The target is the bacterial ribbon-helix-helix protein CopG domain-containing protein.

Target sequence: MQVTLYYNDEDQYLLELVDELAERERKSRSAVIMCILEEHFERGKRLGEILVDMRAITPQDVQEALVEQSSSSGNGPRRLGEILVARGCVRDETVRRALVVQGRYCRG

Starting nanobody, numbered sequentially like the target: QLQLVESGGGLVQAGGSMRLSCAASGSDDDYSGGWHRQAPGKQRELVAAINDGGTYYDDSVKGRFTISRDNTKNTVYLQMNSLKVEDTAVYYCARRSYSLDYKDYWGQGTQVTVSS

Backbone model:
């Protein structure tokens, strides 16, 4: 299956960065792009699971934050960690620790 | 052990104002402060929260409700202005420790009734 991306000259540097990463990790351009998309769209759910496993928040906290994330139309997409901190569920420091753990799982 | 004592609820006419207070006694641990509400037949929802990074408000109360805290009295306040009938609920204050083994502390709840 194949898709075509259209971009302008101001965006070309992003594809150059993708190509640099692809060479460094010995992956195709497509594999790098799909990993980036997967990290972007799956990141919040995986982060929530890590924070629950750390006993820093509850599954209910995650569910409520995900609902808020999906319904936000204001200042652009907000990351799940930012929503959890704003709602008072967890400190920013604890979210940063969980993000280090999350990075281990996106290496493929 | 943290104990939370709520005060300030009651009956108010639409358009009126009310201030809720939540005094905490016990631990000096670093906690978030928050107010939740639960209307009959609905799930409890977060209304406002306050922490070292700032304040949070549910969209339904922005511009009408203000959360604040007085650390010397270990008390969190919710100032509710321009009250609407849909604000009618039992309001609960809550504190959460920021430890990796979290603990939630809840007040007993105070009824807020907004009449038209």
């Amino acid at each position: 299956m194949q898709v075509t991306l259209y971009y302008n000259d101001e965006d070309q540097y992003l594809l150059e960065l993708v190509d640099e990463l692809a060479e460094r990790e010995r992956k195709s351009r497509s594999a790098v792009i799909m990993c980036i998309l997967e990290e972007h769209f799956e990141r919040g759910k995986r982060l929530g699971e890590i924070l629950v496993d750390m006993r820093a928040i509850t599954p209910q906290d995650v569910q409520e934050a995900l609902v808020e994330q999906s319904s936000s139309s204001g200042n652009g997409p907000r990351r799940l960690g930012e929503i959890l901190v704003a709602r008072g569920c967890v400190r920013d420091e604890t979210v940063r620790r969980a993000l280090v753990v999350q990075g281990r799982y996106c290496r493929g | 052990q943290l104990q939370l004592v709520e005060s300030g609820g009651g009956l108010v006419q639409a358009g009126g104002s009310m201030r809720l207070s939540c005094a905490a006694s016990g631990s000096d641990d670093d906690y978030s402060g928050g107010w939740h509400r639960q209307a009959p037949g609905k799930q409890r929802e977060l209304v406002a929260a306050i922490n070292d990074g700032g304040t949070y408000y549910d969209d339904s109360v922005k511009g009408r409700f203000t959360i604040s805290r007085d650390n010397t009295k270990n008390t969190v306040y919710l100032q509710m202005n321009s009250l609407k009938v849909e604000d009618t609920a039992v309001y609960y204050c809550a504190r959460r420790s920021y430890s990796l083994d979290y603990k939630d502390y809840w007040g007993q709840g105070t009824q807020v009734t907004v009449s038209s």

All structures and changes in binding described here are computed predictions, not measurements.

## Trial 1

What happens when the binder's CDR3 changes from L to H at position 100?

Result: The variant comes out ahead in the prediction and becomes the baseline. L100 only grazes the target, and H100 makes no lasting contact. Binder Y98 gains a hydrogen bond to the backbone of target G88, while binder S32 and N51 lose theirs to target G88 and V85. These shifts do not clearly explain the gain.

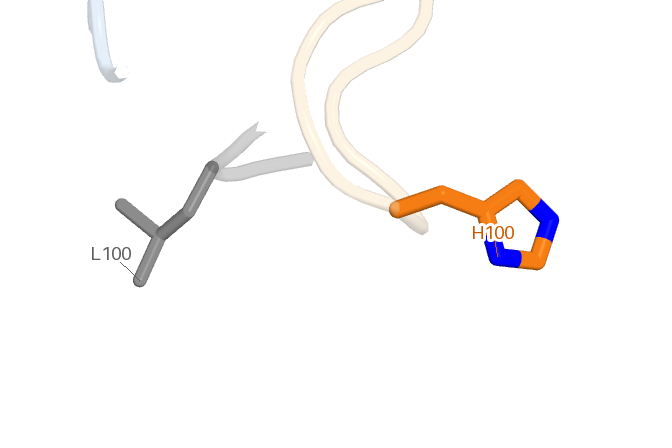
L to H at position 100, overlaid with the old side chain gray and the new orange; target residues, blue in close-ups, are too distant to appear here. In every panel, a dashed line is a polar contact in that particular model; some don't hold up in repeat predictions, and the text doesn't count them.

## Trial 2

How does Y to W at position 98, in CDR3, fare?

Result: The predicted effect is negative. Y98 lies against target V90 and R91 and hydrogen-bonds to the G88 backbone. The variant cannot be placed reliably; perhaps the larger ring fits this loop less well.

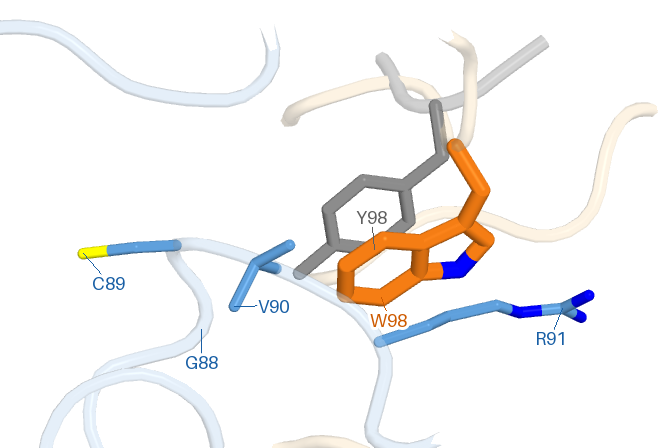
Y to W at position 98, with target G88, C89, V90 and R91.

## Trial 3

What follows from S to Y at position 32 in CDR1, with R to M at position 96 and Y to F at position 98 in CDR3?

Result: This is a far poorer predicted binder, with no dependable pose. Methionine lacks the charge for R96's salt bridge to target D61, phenylalanine lacks tyrosine's hydroxyl, and Y32 adds bulk beside target G88. Any of these could contribute.

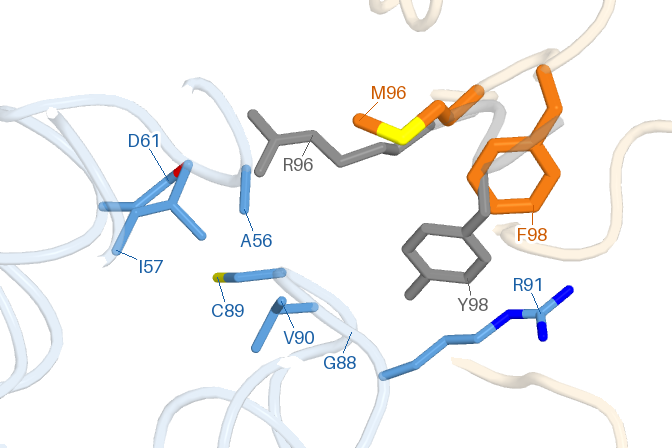
R to M at position 96 and Y to F at position 98, overlaid on the baseline pose near target D61 and G88 to R91.

## Trial 4

What about S to D at position 32, Y to F at position 56 and Y to R at position 102, one in each CDR?

Result: The variant falls far behind in the prediction, and its placement is uncertain. F56 lacks the hydroxyl for Y56's hydrogen bonds to target E68 and R87. R102 puts a positive charge where tyrosine rests on target R55, which may cause repulsion.

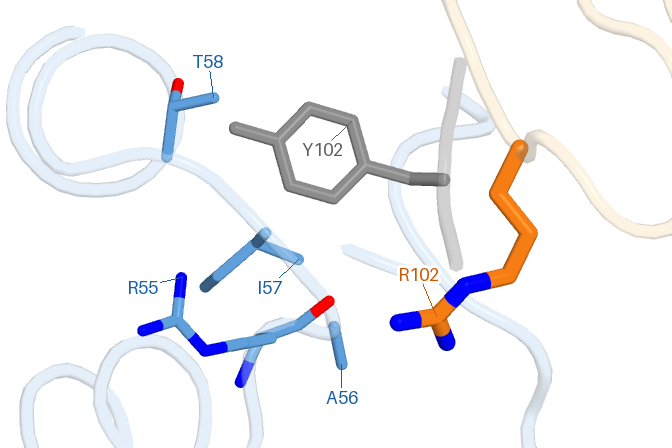
Y to R at position 102, overlaid on the baseline pose near target R55 to T58.

## Trial 5

How do A to Q at position 49 in CDR2, Y to W at position 56 and Y to I at position 102 fare together?

Result: They make a poorer predicted binder. Two side chains grow near target R87, while the ring against target R55, A56 and T58 disappears. No reliable structure emerges, and the cause remains open.

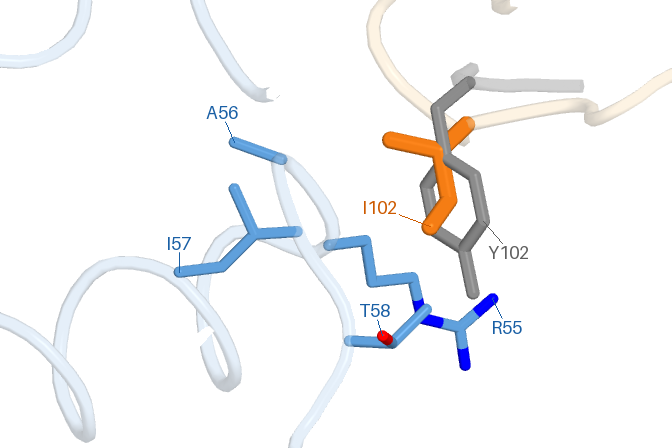
Y to I at position 102, with target R55 to T58.

## Trial 6

What does R to N at position 96 do alone?

Result: The predicted effect is strongly negative. R96 pairs with target D61 and both touches C89 and hydrogen-bonds to its backbone. The variant's pose is unresolved, but short, neutral asparagine probably cannot link these sites.

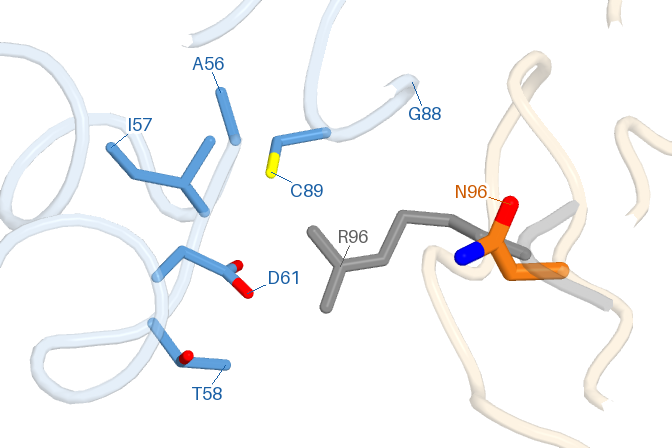
R to N at position 96, overlaid on the baseline pose near target D61 and C89.

## Trial 7

What comes of Y to W at position 56, with H to L at position 100 and D to I at position 104 in CDR3?

Result: This is a better predicted binder, and all three edits enter the baseline. W56 still covers target E68, A86 and R87, hydrogen-bonding only to E68. L100 has no stable contact, and I104 brushes target T58. Binder S32 regains its bond to target G88, the backbone of framework R44 bonds to target Q60, and binder Y102 shifts from target R55 and T58 toward V90. No single edit can take the credit.

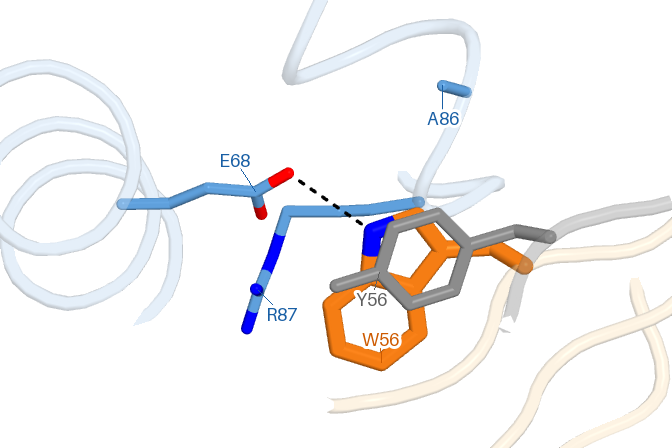
Y to W at position 56, with target E68, A86 and R87.

## Trial 8

What is the effect of A to G at position 49, D to L at position 101 and I to V at position 104?

Result: The prediction puts this variant far behind, without a trustworthy pose. The replaced residues only skim target R87, R55 and T58, respectively, so their contacts do not explain so large a loss.

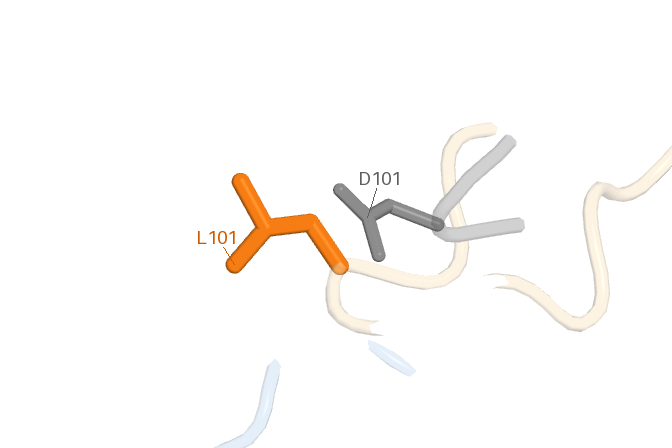
D to L at position 101, with no target residue near enough to draw.

## Trial 9

How does the binder respond to G to D at position 33 in CDR1, D to P at position 101 and Y to L at position 102?

Result: The predicted effect is positive, and this becomes the baseline. P101 rests against target R55. L102 gives up tyrosine's contacts with target V90, R91 and T94, sitting on A56 and I57 with a backbone-to-backbone hydrogen bond to R55. D33 makes no lasting contact, but binder D52 gains a salt bridge to target R91, and binder Y98 adds packing on target G88 and C89. Proline may steady the loop while leucine suits the nonpolar patch, though neither is tested alone.

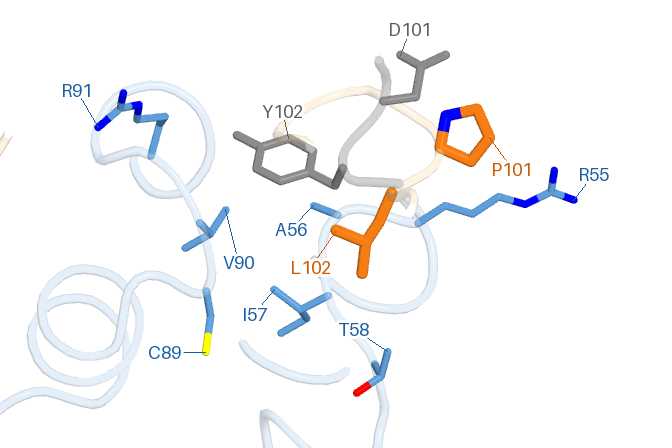
D to P at position 101 and Y to L at position 102, with target R55 to T58 and C89 to R91.

## Trial 10

What happens with W to E at position 56, Y to I at position 98 and S to E at position 99?

Result: The variant is a much poorer predicted binder and cannot be positioned with confidence. It loses two rings that lie on the target, and E56 may also repel target E68.

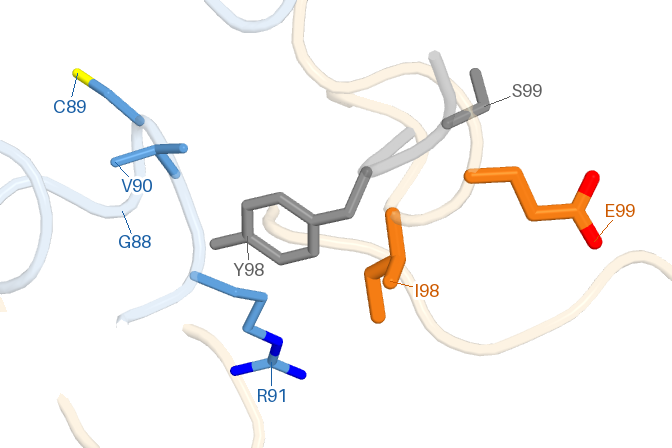
Y to I at position 98 and S to E at position 99, overlaid on the baseline pose near target G88 to R91.

## Trial 11

How does N to Y at position 51, in CDR2, compare?

Result: The prediction is about level, so the baseline stays. N51 only grazes the target, whereas Y51 lies on target A86 and G88 and hydrogen-bonds to the V85 and A86 backbones. Binder D52 loses its salt bridge to target R91, possibly cancelling those gains.

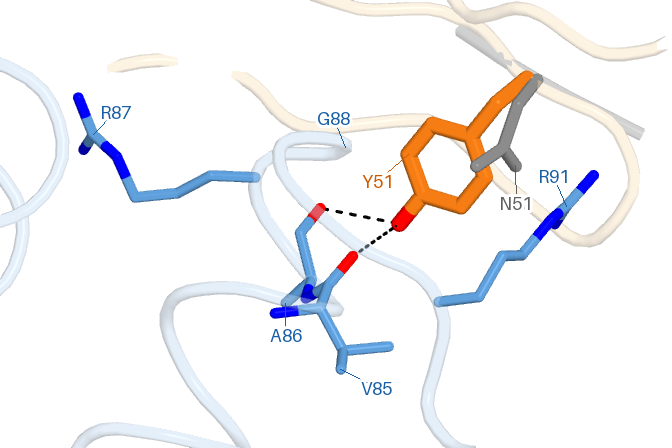
N to Y at position 51, with target V85 to G88 and R91.

## Trial 12

What do S to G at position 32, D to Y at position 52 and P to D at position 101 do together?

Result: The variant comes out behind in the prediction. Each edit gives something up: S32's hydrogen bond to target G88, D52's salt bridge to target R91, and P101's close fit against target R55. Their shares cannot be separated.

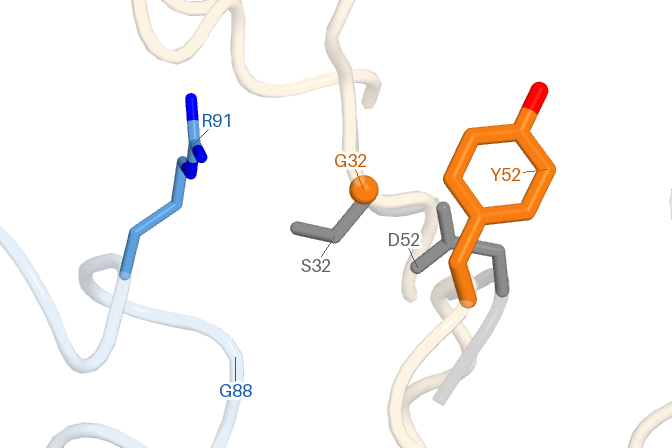
S to G at position 32 and D to Y at position 52, with target G88 and R91.

## Trial 13

What about L to D at position 100?

Result: The predicted effect is large and negative. In this baseline L100 leans on target A56, whereas D100 finds no steady partner. Despite some new contacts elsewhere, binder R96, Y98 and R44 lose their hydrogen bonds to target C89, G88 and Q60. A negative charge here may unsettle how CDR3 sits.

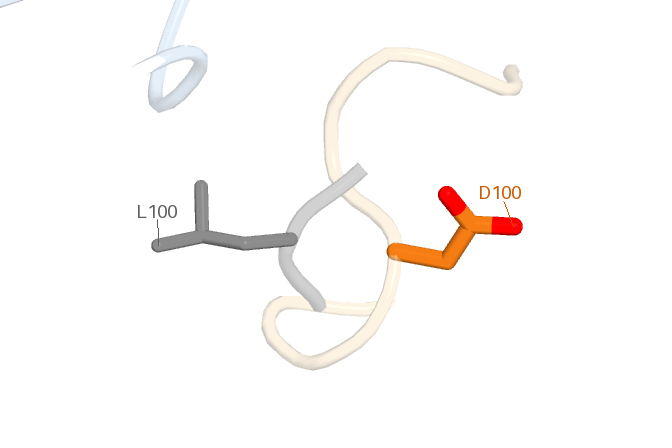
L to D at position 100, overlaid on the new pose, with no target residue close enough to show.

## Trial 14

What does Y to V at position 98 do?

Result: It gives a poorer predicted binder. Tyrosine spans target G88 to R91 and bonds to the G88 backbone, while valine reaches only R91. Binder D30 and D52 also lose their salt bridges to target R91, suggesting that tyrosine helps position that arginine.

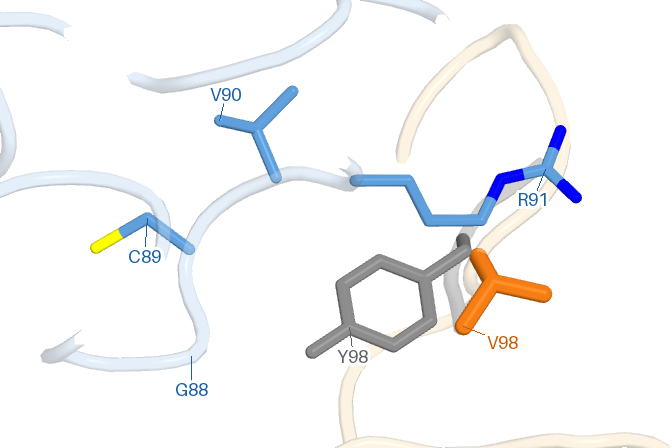
Y to V at position 98, with target G88 to R91.

## Trial 15

How does L to W at position 102 fare?

Result: It comes out behind in the prediction. Tryptophan keeps leucine's contacts, adds packing on target R55 and T58, and hydrogen-bonds to the I57 backbone. The contacts do not explain the loss; touching more of the target is no guarantee of improvement.

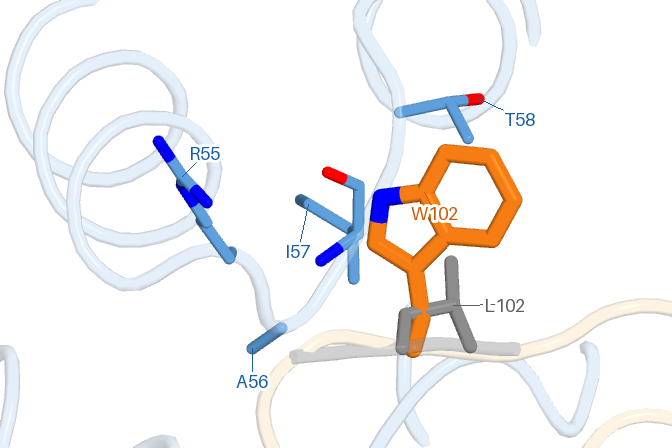
L to W at position 102, with target R55 to T58.

## Trial 16

What follows from A to L at position 49, R to H at position 96 and S to A at position 99?

Result: Predicted binding is far poorer, and no pose is convincing. A49 and S99 hardly meet the target, so a likely cause is that short, mostly neutral histidine cannot replace R96's salt bridge to target D61. That agrees with trial 6, though the other edits may contribute.

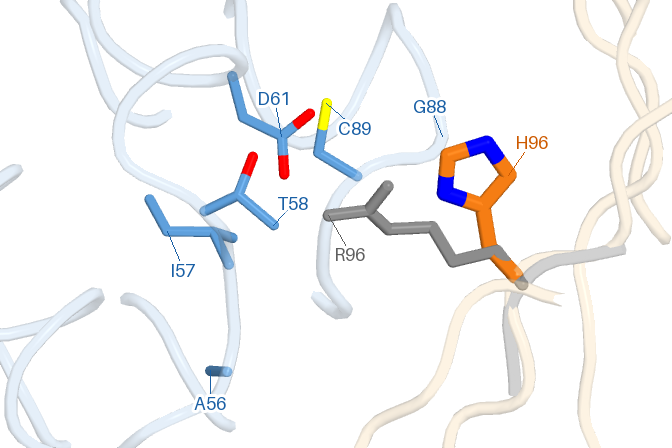
R to H at position 96, overlaid on the baseline pose near target D61 and C89.

## Trial 17

What comes of S to Y at position 32, L to H at position 100 and L to F at position 102?

Result: The combination lands far behind in the prediction. Y32 trades a hydrogen bond to target G88 for packing on G88 and C89, while binder R96 loses its hold on target C89, perhaps through crowding. H100 leaves target A56, and F102 shifts onto target I57, T58 and P59, losing the backbone bond to R55.

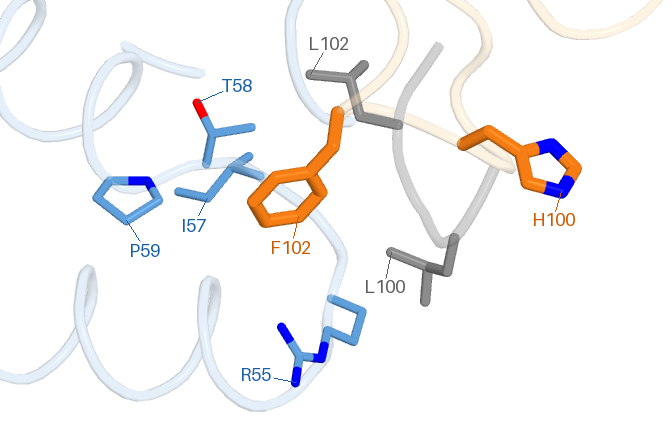
L to H at position 100 and L to F at position 102, overlaid on the new pose near target R55, I57, T58 and P59.

## Trial 18

What is the effect of W to D at position 56?

Result: This is a far poorer predicted binder, with uncertain placement. Aspartate offers no broad ring to cover target E68, A86 and R87, and its charge probably conflicts with E68.

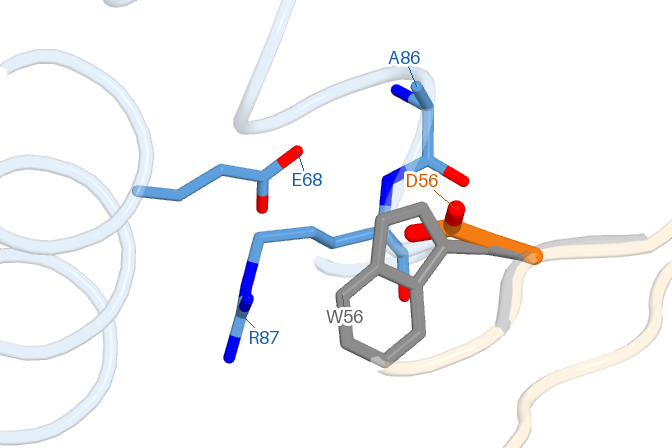
W to D at position 56, overlaid on the baseline pose near target E68, A86 and R87.

## Trial 19

How do W to Y at position 56, L to D at position 100 and L to G at position 102 fare?

Result: Their predicted effect is strongly negative. Y56 keeps the ring's packing and adds a hydrogen bond to target R87, but removing both leucines sacrifices packing on target A56 and I57. Binder R96 again loses its bond to target C89. D100 alone is very costly in trial 13, making it a likely contributor.

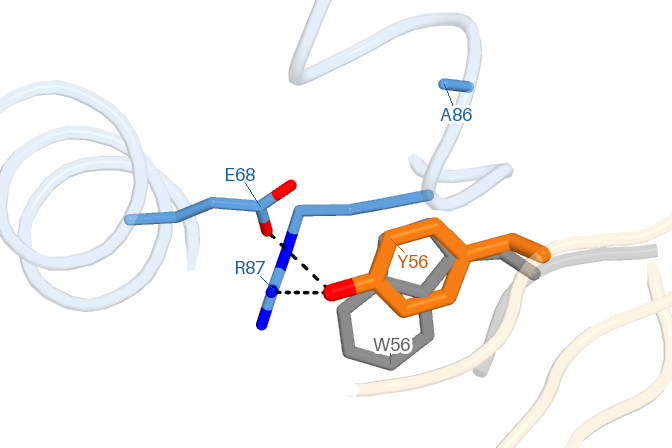
W to Y at position 56, with target E68, A86 and R87.

## What this target wants

The best design comes from trial 9 and is a far better predicted binder than the start, differing from it by D33, W56, P101, L102 and I104.

Final sequence: QLQLVESGGGLVQAGGSMRLSCAASGSDDDYSDGWHRQAPGKQRELVAAINDGGTWYDDSVKGRFTISRDNTKNTVYLQMNSLKVEDTAVYYCARRSYSLPLKIYWGQGTQVTVSS

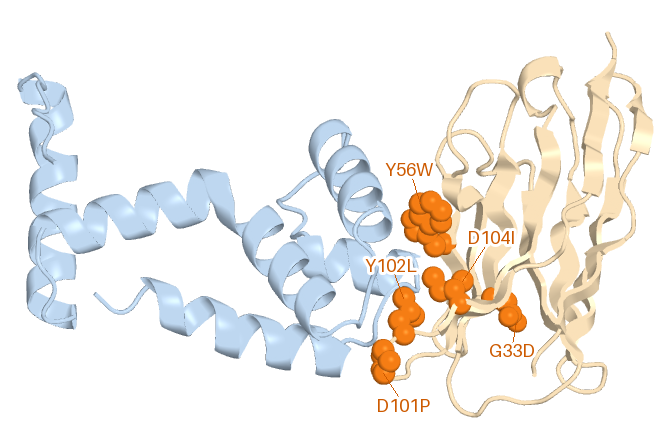
The final complex, with the target pale blue, the binder pale orange and side chains that differ from the start as orange spheres.

The predictions favor a binder that holds the target's G88 to R91 loop. Arginine at binder position 96 links target D61 and C89, and tyrosine at 98 lies along the loop. Binder S32 bonds to its backbone, while binder D30 and D52 pair with target R91. At position 56, a hydrogen-bonding aromatic, tryptophan or tyrosine, suits the helical surface of target E68, A86 and R87. Binder L100, P101 and L102 together offer compact nonpolar side chains to target R55 to I57.

The predictions disfavor replacing binder R96, swapping Y98 for valine or tryptophan, placing aspartate at 56 or 100, and enlarging L102 to tryptophan. They favor preserving the existing salt bridges and backbone hydrogen bonds over simply adding bulk.